How can a small protein cover a long, greasy surface that is interrupted by charged side chains? That is the problem posed by this largely helical site on a bacterial ArsR family transcriptional regulator, where leucines and aromatic rings lie among lysines, arginines and glutamates.

Target sequence: MGTAHDYARVFNALGDPTRRVIVERVSEGPVSVSDLAKPLKMTLAAVVQHIQVLEASGLVRTRKVGRVRTCSLRAKGFAPATDWMAARKSLWEKKLDRLGALLDEEE

The starting design, a 92-residue minibinder with three helices: MEAEELLSFIEQIADAFREMGEDRLYFPALRLFDKIRRRREKRISEEVIEEIRDDLEELSEELEIMRVAYRILKRQERNSRVSREFDEEDEQ

This is the structural model for those sequences.
Amino acid sequence: MGTAHDYARVFNALGDPTRRVIVERVSEGPVSVSDLAKPLKMTLAAVVQHIQVLEASGLVRTRKVGRVRTCSLRAKGFAPATDWMAARKSLWEKKLDRLGALLDEEE
Amino acid sequence: MEAEELLSFIEQIADAFREMGEDRLYFPALRLFDKIRRRREKRISEEVIEEIRDDLEELSEELEIMRVAYRILKRQERNSRVSREFDEEDEQ
Repeated sequence: MGTAHDYARVFNALGDPTRRVIVERVSEGPVSVSDLAKPLKMTLAAVVQHIQVLEASGLVRTRKVGRVRTCSLRAKGFAPATDWMAARKSLWEKKLDRLGALLDEEE
Repeated sequence: MEAEELLSFIEQIADAFREMGEDRLYFPALRLFDKIRRRREKRISEEVIEEIRDDLEELSEELEIMRVAYRILKRQERNSRVSREFDEEDEQ
């Protein structure tokens, strides 16, 4: 099934806190790679490496407009996250219940 | 002391569920919070605290990823509504 592979791609891409910051900024609207680098206090090269991972994962798209490379969100790349959240609810609930039971055992 | 750290983690987890509108998970998180809070005067063994901490940290990391995905999807839903409003003139 493509669903498990698809959400693993999203999960791996967003496992890095820097990439989470980048994606949230890009979701507010297209932004140049250089404009991303400045507030993150990162080199252009470091930001490009993160953007390459995000683009390979299908979450963002880069495009050259004149002399400027612009990064924009690929909203469809996040569709597997919806399915992933739906599938994870029972697992999260079971984990919380297990931790509660562990405390009960300390009685 | 160590129970206070666990309360901080569970509070962050509950906040994430609240933000994502997951009431079915929010209330179990609050119940776990209450259990830890009620027991902090009764000392929880170091071994149990470490196990709970490890599990809560793992859950918190997973929820941070999903929290970001949630915000993005919600923002894109809003942006799509705005785009449709701008395109309204073309359809009429």

All structures and binding outcomes here are computed predictions, with nothing measured by experiment. Each mutant is made from the current lead, initially the starting design, and every change is in the binder.

## Mutant 1

Binder E22, in a loop, pairs with target K89; L32 in helix 2 touches target L99; and E51 in helix 3 meets target R98 and L102. What do E22L, L32W and E51D do?

Prediction: They are predicted to destabilize the complex. W32 spreads over target L96, L99, G100 and L103, but L22 cannot form a salt bridge and the shorter D51 loses steady contact. Binder I44 and I52 leave target L103, so the tryptophan may be displacing existing packing.

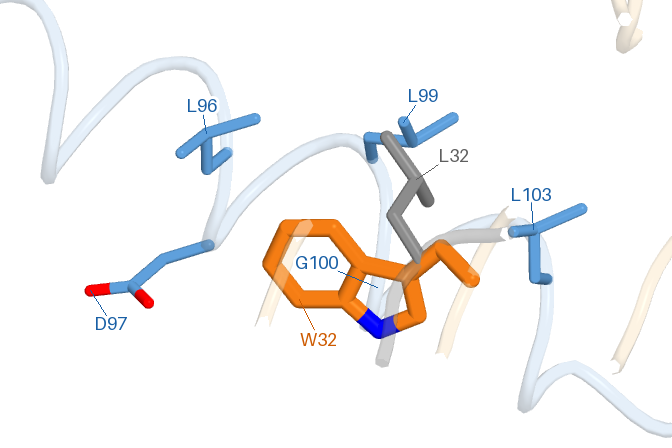
L32W, with the old side chain gray, the new one orange, and target L96, L99, G100 and L103 blue. Only one of the repeated predictions is pictured each time, with dashes for its possible hydrogen bonds; only those that persist from model to model count as bonds in the text.

## Mutant 2

Along helix 3, E51 pairs with target R98, M66 lies against target W84, M85 and W92, and V68 touches target R20 and E24. How do E51V, M66Y and V68D fare?

Prediction: The complex is predicted to be destabilized. The binder shifts, with Y66 also reaching target R88 and K89, V51 keeping only target L102, and D68 disengaged. Binder R71 loses its salt bridge to target E24. Extra bulk at 66 or an acid near E24 could unseat the helix.

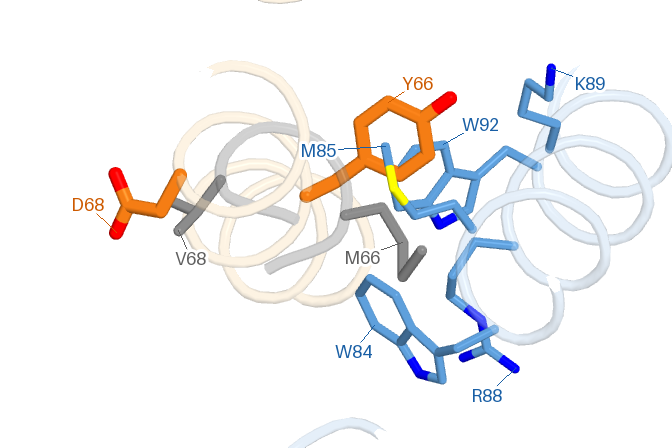
M66Y and V68D with target W84, M85, R88, K89 and W92, the old binder overlaid on the new pose.

## Mutant 3

Loop residue I44 touches target L103, V68 meets target R20 and E24, and N79 has no steady partner. What follows from I44F, V68Y and N79S?

Prediction: This set is expected to destabilize the complex. F44 keeps its contact and S79 stays free. Y68 adds target L14, V23 and backbone hydrogen bonds, yet binder I65, M66 and R71 each lose an interaction. The ring may fit only at its neighbours' expense.

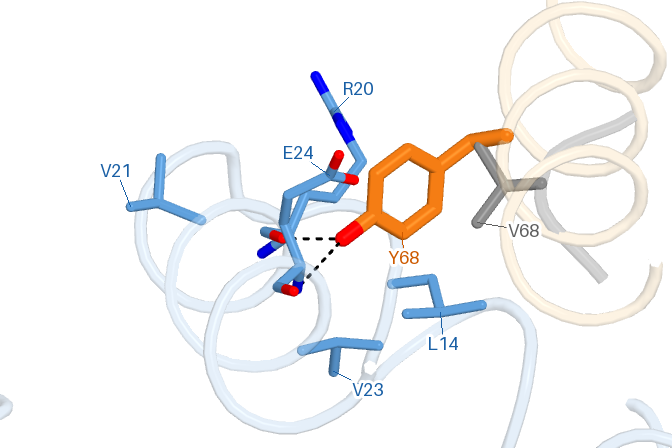
V68Y beside target L14, R20, V23 and E24.

## Mutant 4

Binder E22, E58 and E62 form salt bridges with target K89, K95 and R88, respectively. What is the effect of E22I, E58D and E62Y?

Prediction: Predicted stability is about the same, and the current lead stays. Those bridges disappear, as do the ones to target R98. However, Y62 nestles against target F11, W84 and W92, and binder R31 pairs with target D97. The gains may offset the losses, or these bridges may contribute little.

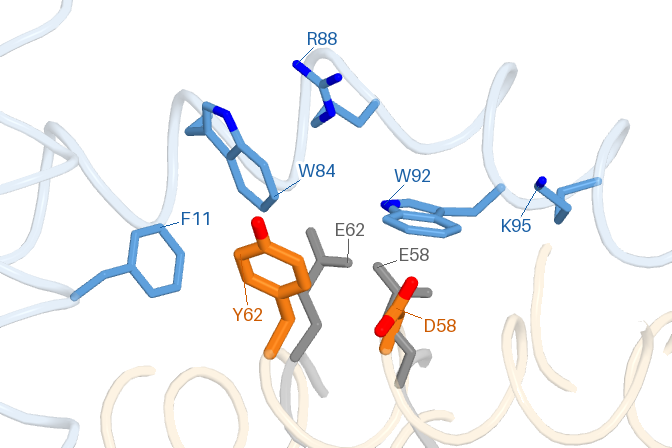
E62Y and E58D with target F11, W84, R88, W92 and K95.

## Mutant 5

F17 in helix 1 rests on target W92, E22 pairs with target K89, and I72 sits among target V23, S27, L73 and F78. What happens with F17Q, E22D and I72Y?

Prediction: The changes are predicted to destabilize the complex greatly. The binder cannot be placed reliably, so its new contacts are unknown. Losing an aromatic partner for W92 and crowding position 72 are both plausible causes.

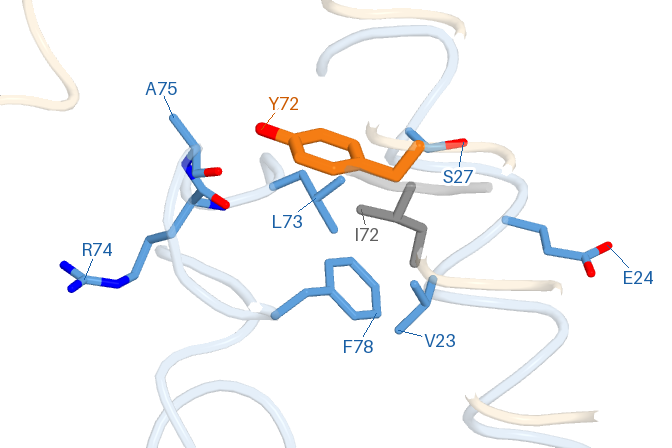
I72Y with target V23, S27, L73 and F78.

## Mutant 6

In helix 3, V48 touches target L102 and E106, D55 pairs with target R98, and V68 meets target R20 and E24. How does the complex respond to V48K, D55W and V68E?

Prediction: Strong destabilization is predicted. K48 and W55 keep their neighbours, but the salt bridges to target R98 vanish. E68 disengages and binder R71 loses target E24. As with V68D, repulsion from E24 may contribute.

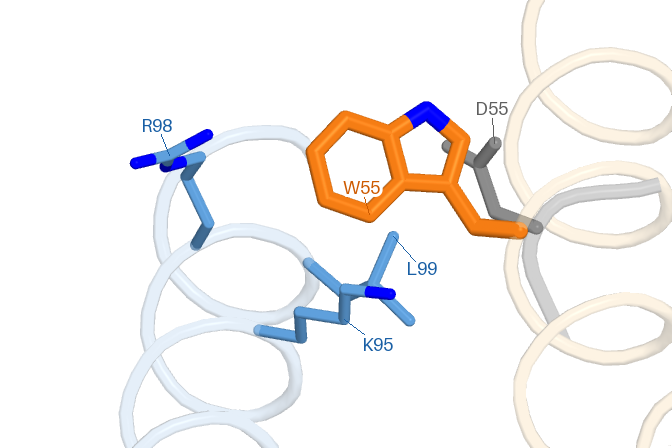
D55W with target K95, R98 and L99, the old binder overlaid on the new pose.

## Mutant 7

Binder A29 grazes target L96, E62 meets target F11, R88 and W92, and I65 fits against target F11, L14 and G15. What do A29F, E62Y and I65F bring?

Prediction: They are expected to destabilize the complex severely. F29 reaches target L96 and F65 keeps its partners, but binder F17 and Y62 lose target W92. Since E62Y is tolerated in mutant 4, crowding by the new phenylalanines seems the likelier cause.

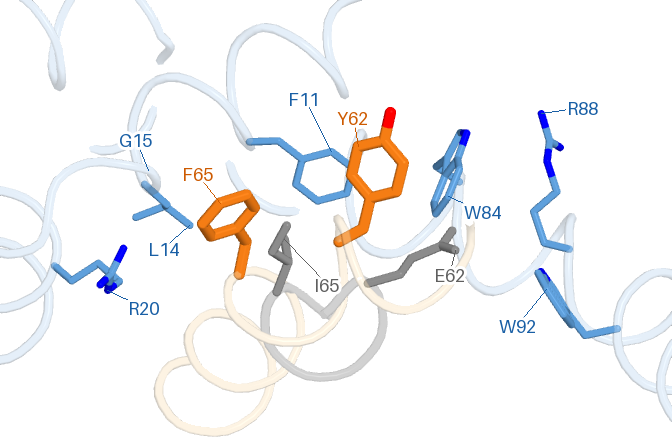
I65F and E62Y near target F11, L14, G15, W84 and W92.

## Mutant 8

I36 in helix 2 covers target L103, E51 pairs with target R98, and L63 leans on target W92. What comes of I36R, E51L and L63E?

Prediction: A large destabilization is computed. No trustworthy bound arrangement emerges. Two hydrophobic contact residues become charged, and stripping water from those charges against leucine and tryptophan is probably costly.

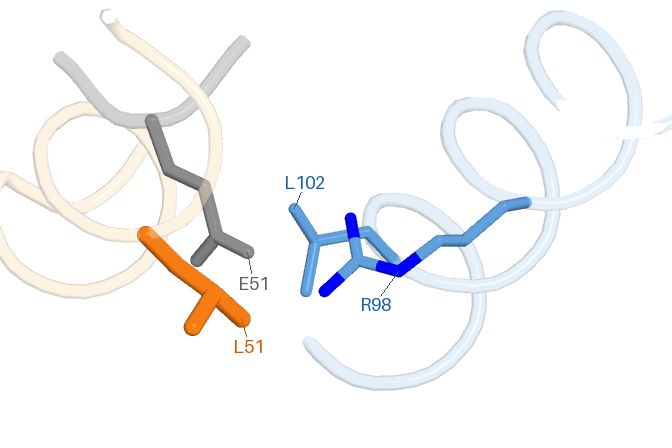
E51L with target R98 and L102, the mutant overlaid on the earlier design's pose.

## Mutant 9

Binder M66 contacts target W84, M85 and W92, V68 meets target R20 and E24, and A69 only brushes target A81. Where do M66A, V68T and A69V take the design?

Prediction: They are predicted to stabilize the complex, and this mutant becomes the current lead. A66 retains target M85 and W92, T68 keeps valine's partners, and V69 presses against target A81 and M85. Moving bulk one helical turn along may seat the helix better, while threonine offers valine's shape with a hydroxyl suited to charged surroundings. No single change can be credited.

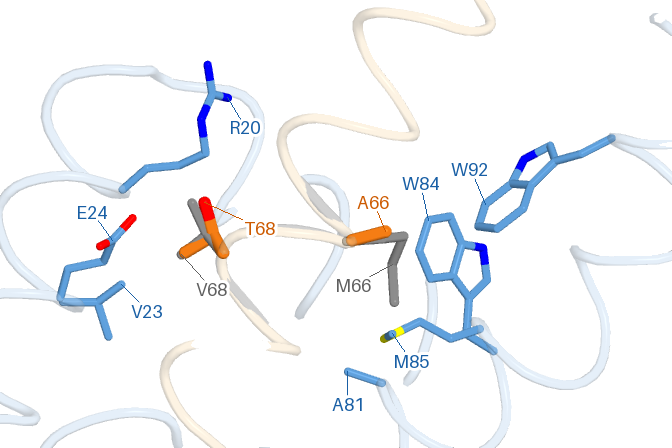
M66A and V68T with target R20, E24, W84, M85 and W92.

## Mutant 10

Binder D55 pairs with target R98. Q76 touches target L73 and A75 and hydrogen-bonds to the backbone of target S27, which binder N79 skims. What results from D55N, Q76L and N79R?

Prediction: Modelled stability hardly moves, so the changes are not kept. N55 hydrogen-bonds to target R98, L76 preserves glutamine's packing, and R79 remains peripheral. Charge pairing with R98 appears dispensable.

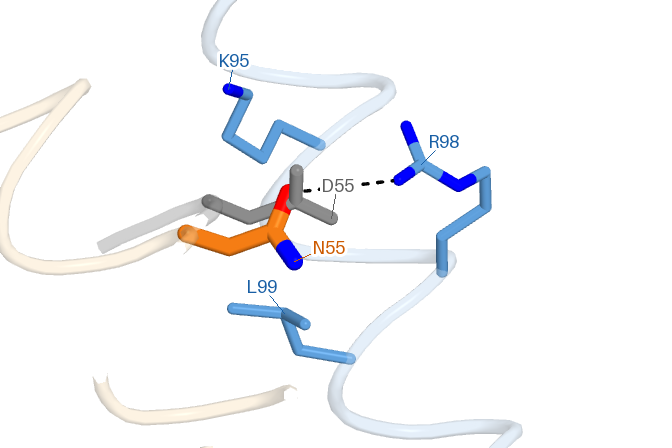
D55N beside target K95, R98 and L99.

## Mutant 11

Binder M1 has no steady partner, E62 meets target F11, W84, R88 and W92, and I72 contacts target V23, S27, L73 and F78. How do M1S, E62Q and I72V compare?

Prediction: They are predicted neither to stabilize nor to destabilize the complex, and the current lead stands. S1 stays free, Q62 loses the salt bridge but still hydrogen-bonds to target W92, and V72 keeps all of isoleucine's partners. These conservative changes apparently preserve what matters.

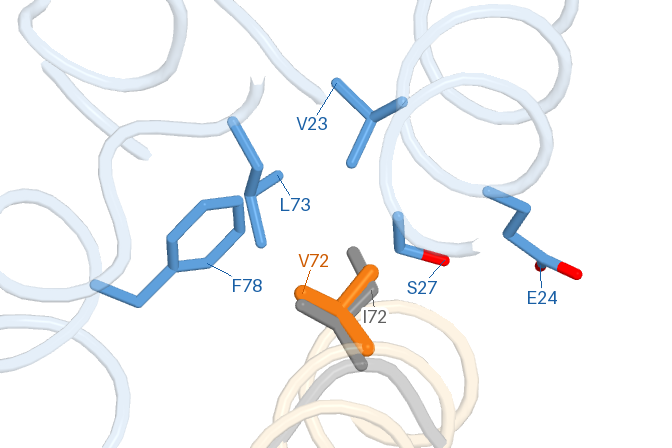
I72V among target V23, S27, L73 and F78.

## Mutant 12

Binder I44 now touches target E106, V69 meets target A81 and M85, and Q76 reaches target S27, L73 and A75. What do I44H, V69Y and Q76R do?

Prediction: This mutant is predicted to destabilize the complex. Y69 contacts target F78 and M85 and hydrogen-bonds to target T82, but H44 makes only glancing contact and R76 lets go. Binder I72 also loses target L73, suggesting that the tyrosine props the helix end away.

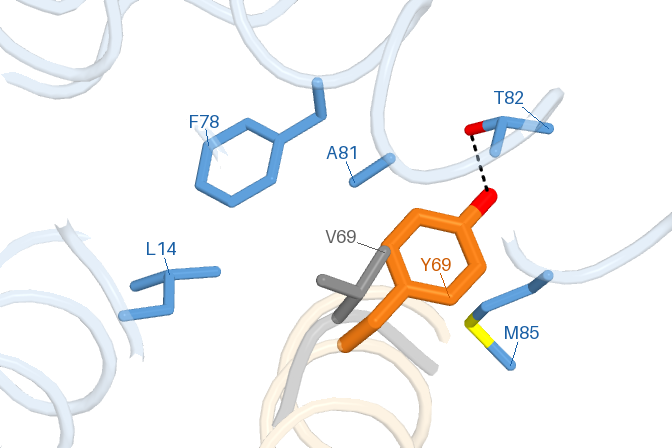
V69Y with target F78, A81, T82 and M85.

## Mutant 13

P28 in helix 2 scarcely reaches target L96, loop residue R43 has no steady partner, and I72 lies against target V23, S27, L73 and F78. What follows from P28I, R43G and I72A?

Prediction: The complex is predicted to be stabilized, and all three changes enter the current lead. I28 rests on target E93 and L96, G43 stays free, and A72 keeps target L73 and F78. Replacing proline may steady helix 2 while adding packing, and alanine may ease the fit of helix 3, though their contributions cannot be separated.

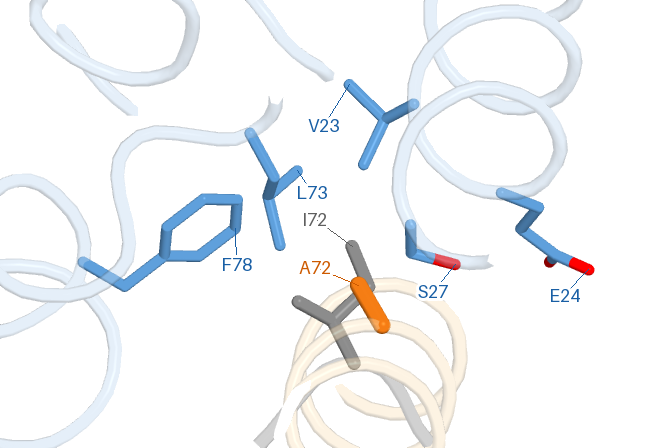
I72A with target V23, S27, L73 and F78.

## Mutant 14

Binder E22 and D55 pair with target K89 and R98, while N79 now hydrogen-bonds to the backbone of target S27 and E28. What is the effect of E22Q, D55N and N79R?

Prediction: Computed stability is essentially unchanged, and the current lead remains. Q22 and N55 give up their salt bridges but keep their packing, and R79 lies along target E28 and G29. The lost polar interactions probably add little, as water competes for them.

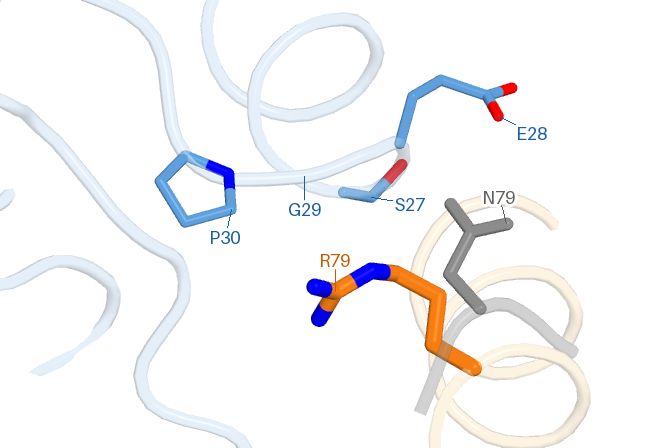
N79R near target S27, E28, G29 and P30.

## Mutant 15

Binder E22 pairs with target K89, the binder's own L73 touches target A75 and F78, and E91 has no steady partner. How do E22V, L73W and E91D fare?

Prediction: They are predicted to destabilize the complex sharply. V22 still touches target K89 and D91 stays free, but W73 abandons leucine's partners for target T82. Because mutants 4 and 14 tolerate losing the K89 bridge, an oversized tryptophan is the main suspect.

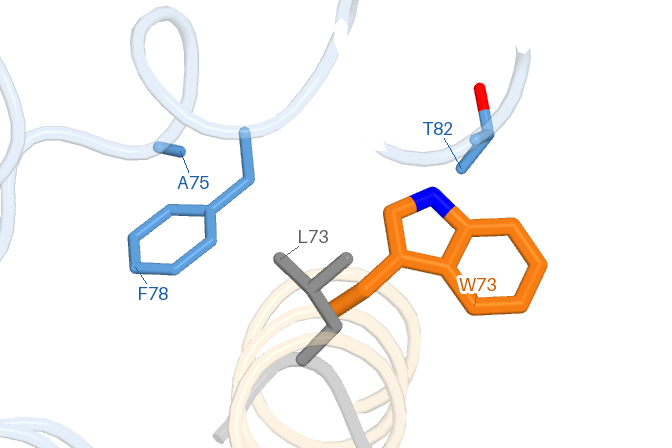
L73W beside target A75, F78 and T82.

## Mutant 16

Binder I36 covers target L103, S45 hydrogen-bonds to target E106, and I65 sits among target F11, L14, G15 and W84. What happens with I36W, S45K and I65W?

Prediction: The expected result is a greatly destabilized complex. W36 keeps target L103 while binder I44 loses it, and K45 forfeits the hydrogen bond. W65 leaves target G15 and extends to target V10, A81 and M85. The contacts alone do not explain so large an effect, though mutant 7 also suggests that position 65 accommodates rings poorly.

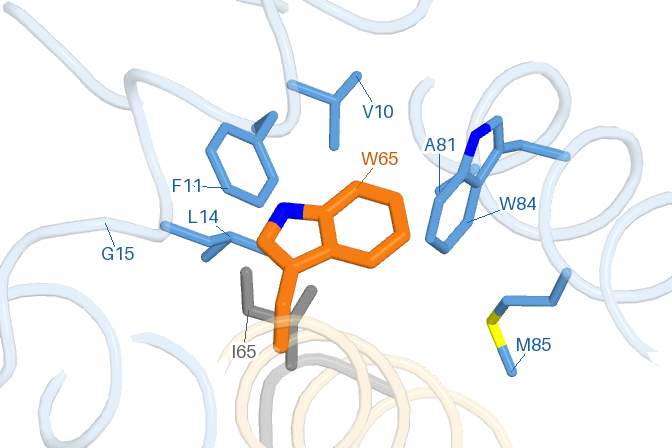
I65W among target V10, F11, L14, A81, W84 and M85.

## Mutant 17

Binder F17 touches target W92 and L96, L25 spans target K89, W92 and E93, and S45 hydrogen-bonds to target E106. What comes of F17Y, L25V and S45D?

Prediction: Together they are predicted to destabilize the complex. Y17 keeps only target W92, the shorter V25 keeps only target E93, and D45 puts a negative charge beside target E106, despite a backbone hydrogen bond. Thinner hydrophobic cover and repulsion may both contribute.

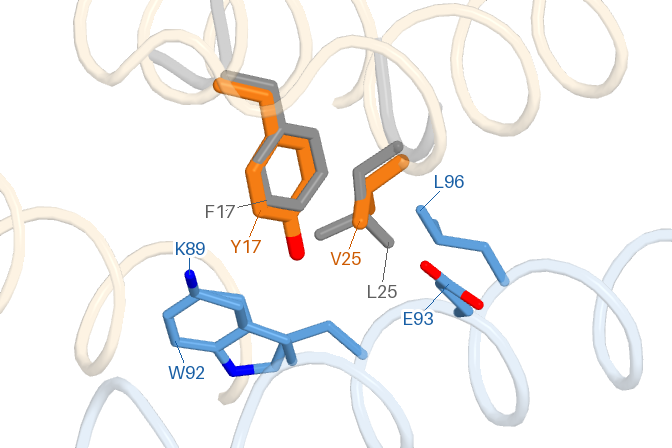
L25V and F17Y with target K89, W92, E93 and L96.

## What this target wants

The best design is mutant 13, which carries P28I, R43G, M66A, V68T, A69V and I72A. Its interface is modelled with confidence, and the complex is predicted to be far more stable than the starting one.

Final sequence: MEAEELLSFIEQIADAFREMGEDRLYFIALRLFDKIRRRREKGISEEVIEEIRDDLEELSEELEIARTVYRALKRQERNSRVSREFDEEDEQ

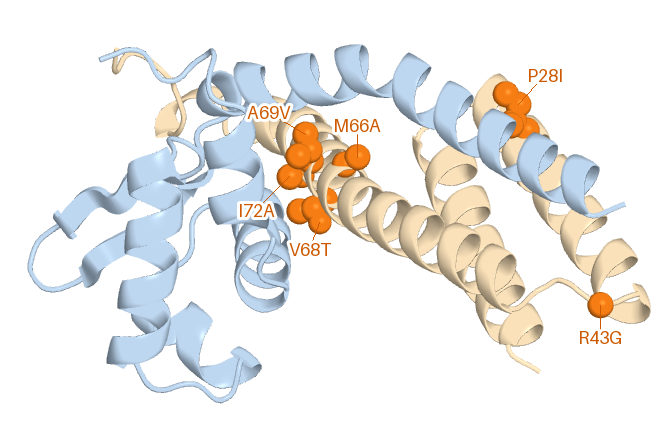
The whole final complex, with the target pale blue, the binder pale orange, and side chains that differ from the start as orange spheres.

The predictions favor continuous hydrophobic cover over target W92, L96, L99 and L103, supplied by binder F17, L25, I28, L32, I36, I52, L59 and L63. Further along helix 3, they favor small or aliphatic side chains: I65 against target F11 and L14, A66 and V69 against target M85, and A72 and L73 against target F78. Position 68 suits a compact, uncharged residue such as threonine.

Among polar contacts, the favored designs keep binder R71 paired with target E24 and binder S45 beside target E106, whereas salt bridges to target R88, K89 and R98 appear replaceable. Because the changes come in groups, each preference is an inference. With that caution, the predictions favor avoiding aromatic rings at binder positions 65, 66, 68, 69, 72 and 73, acids at 68, and charges at 36, 45 and 63. Here a larger side chain often gains contacts while the complex loses predicted stability.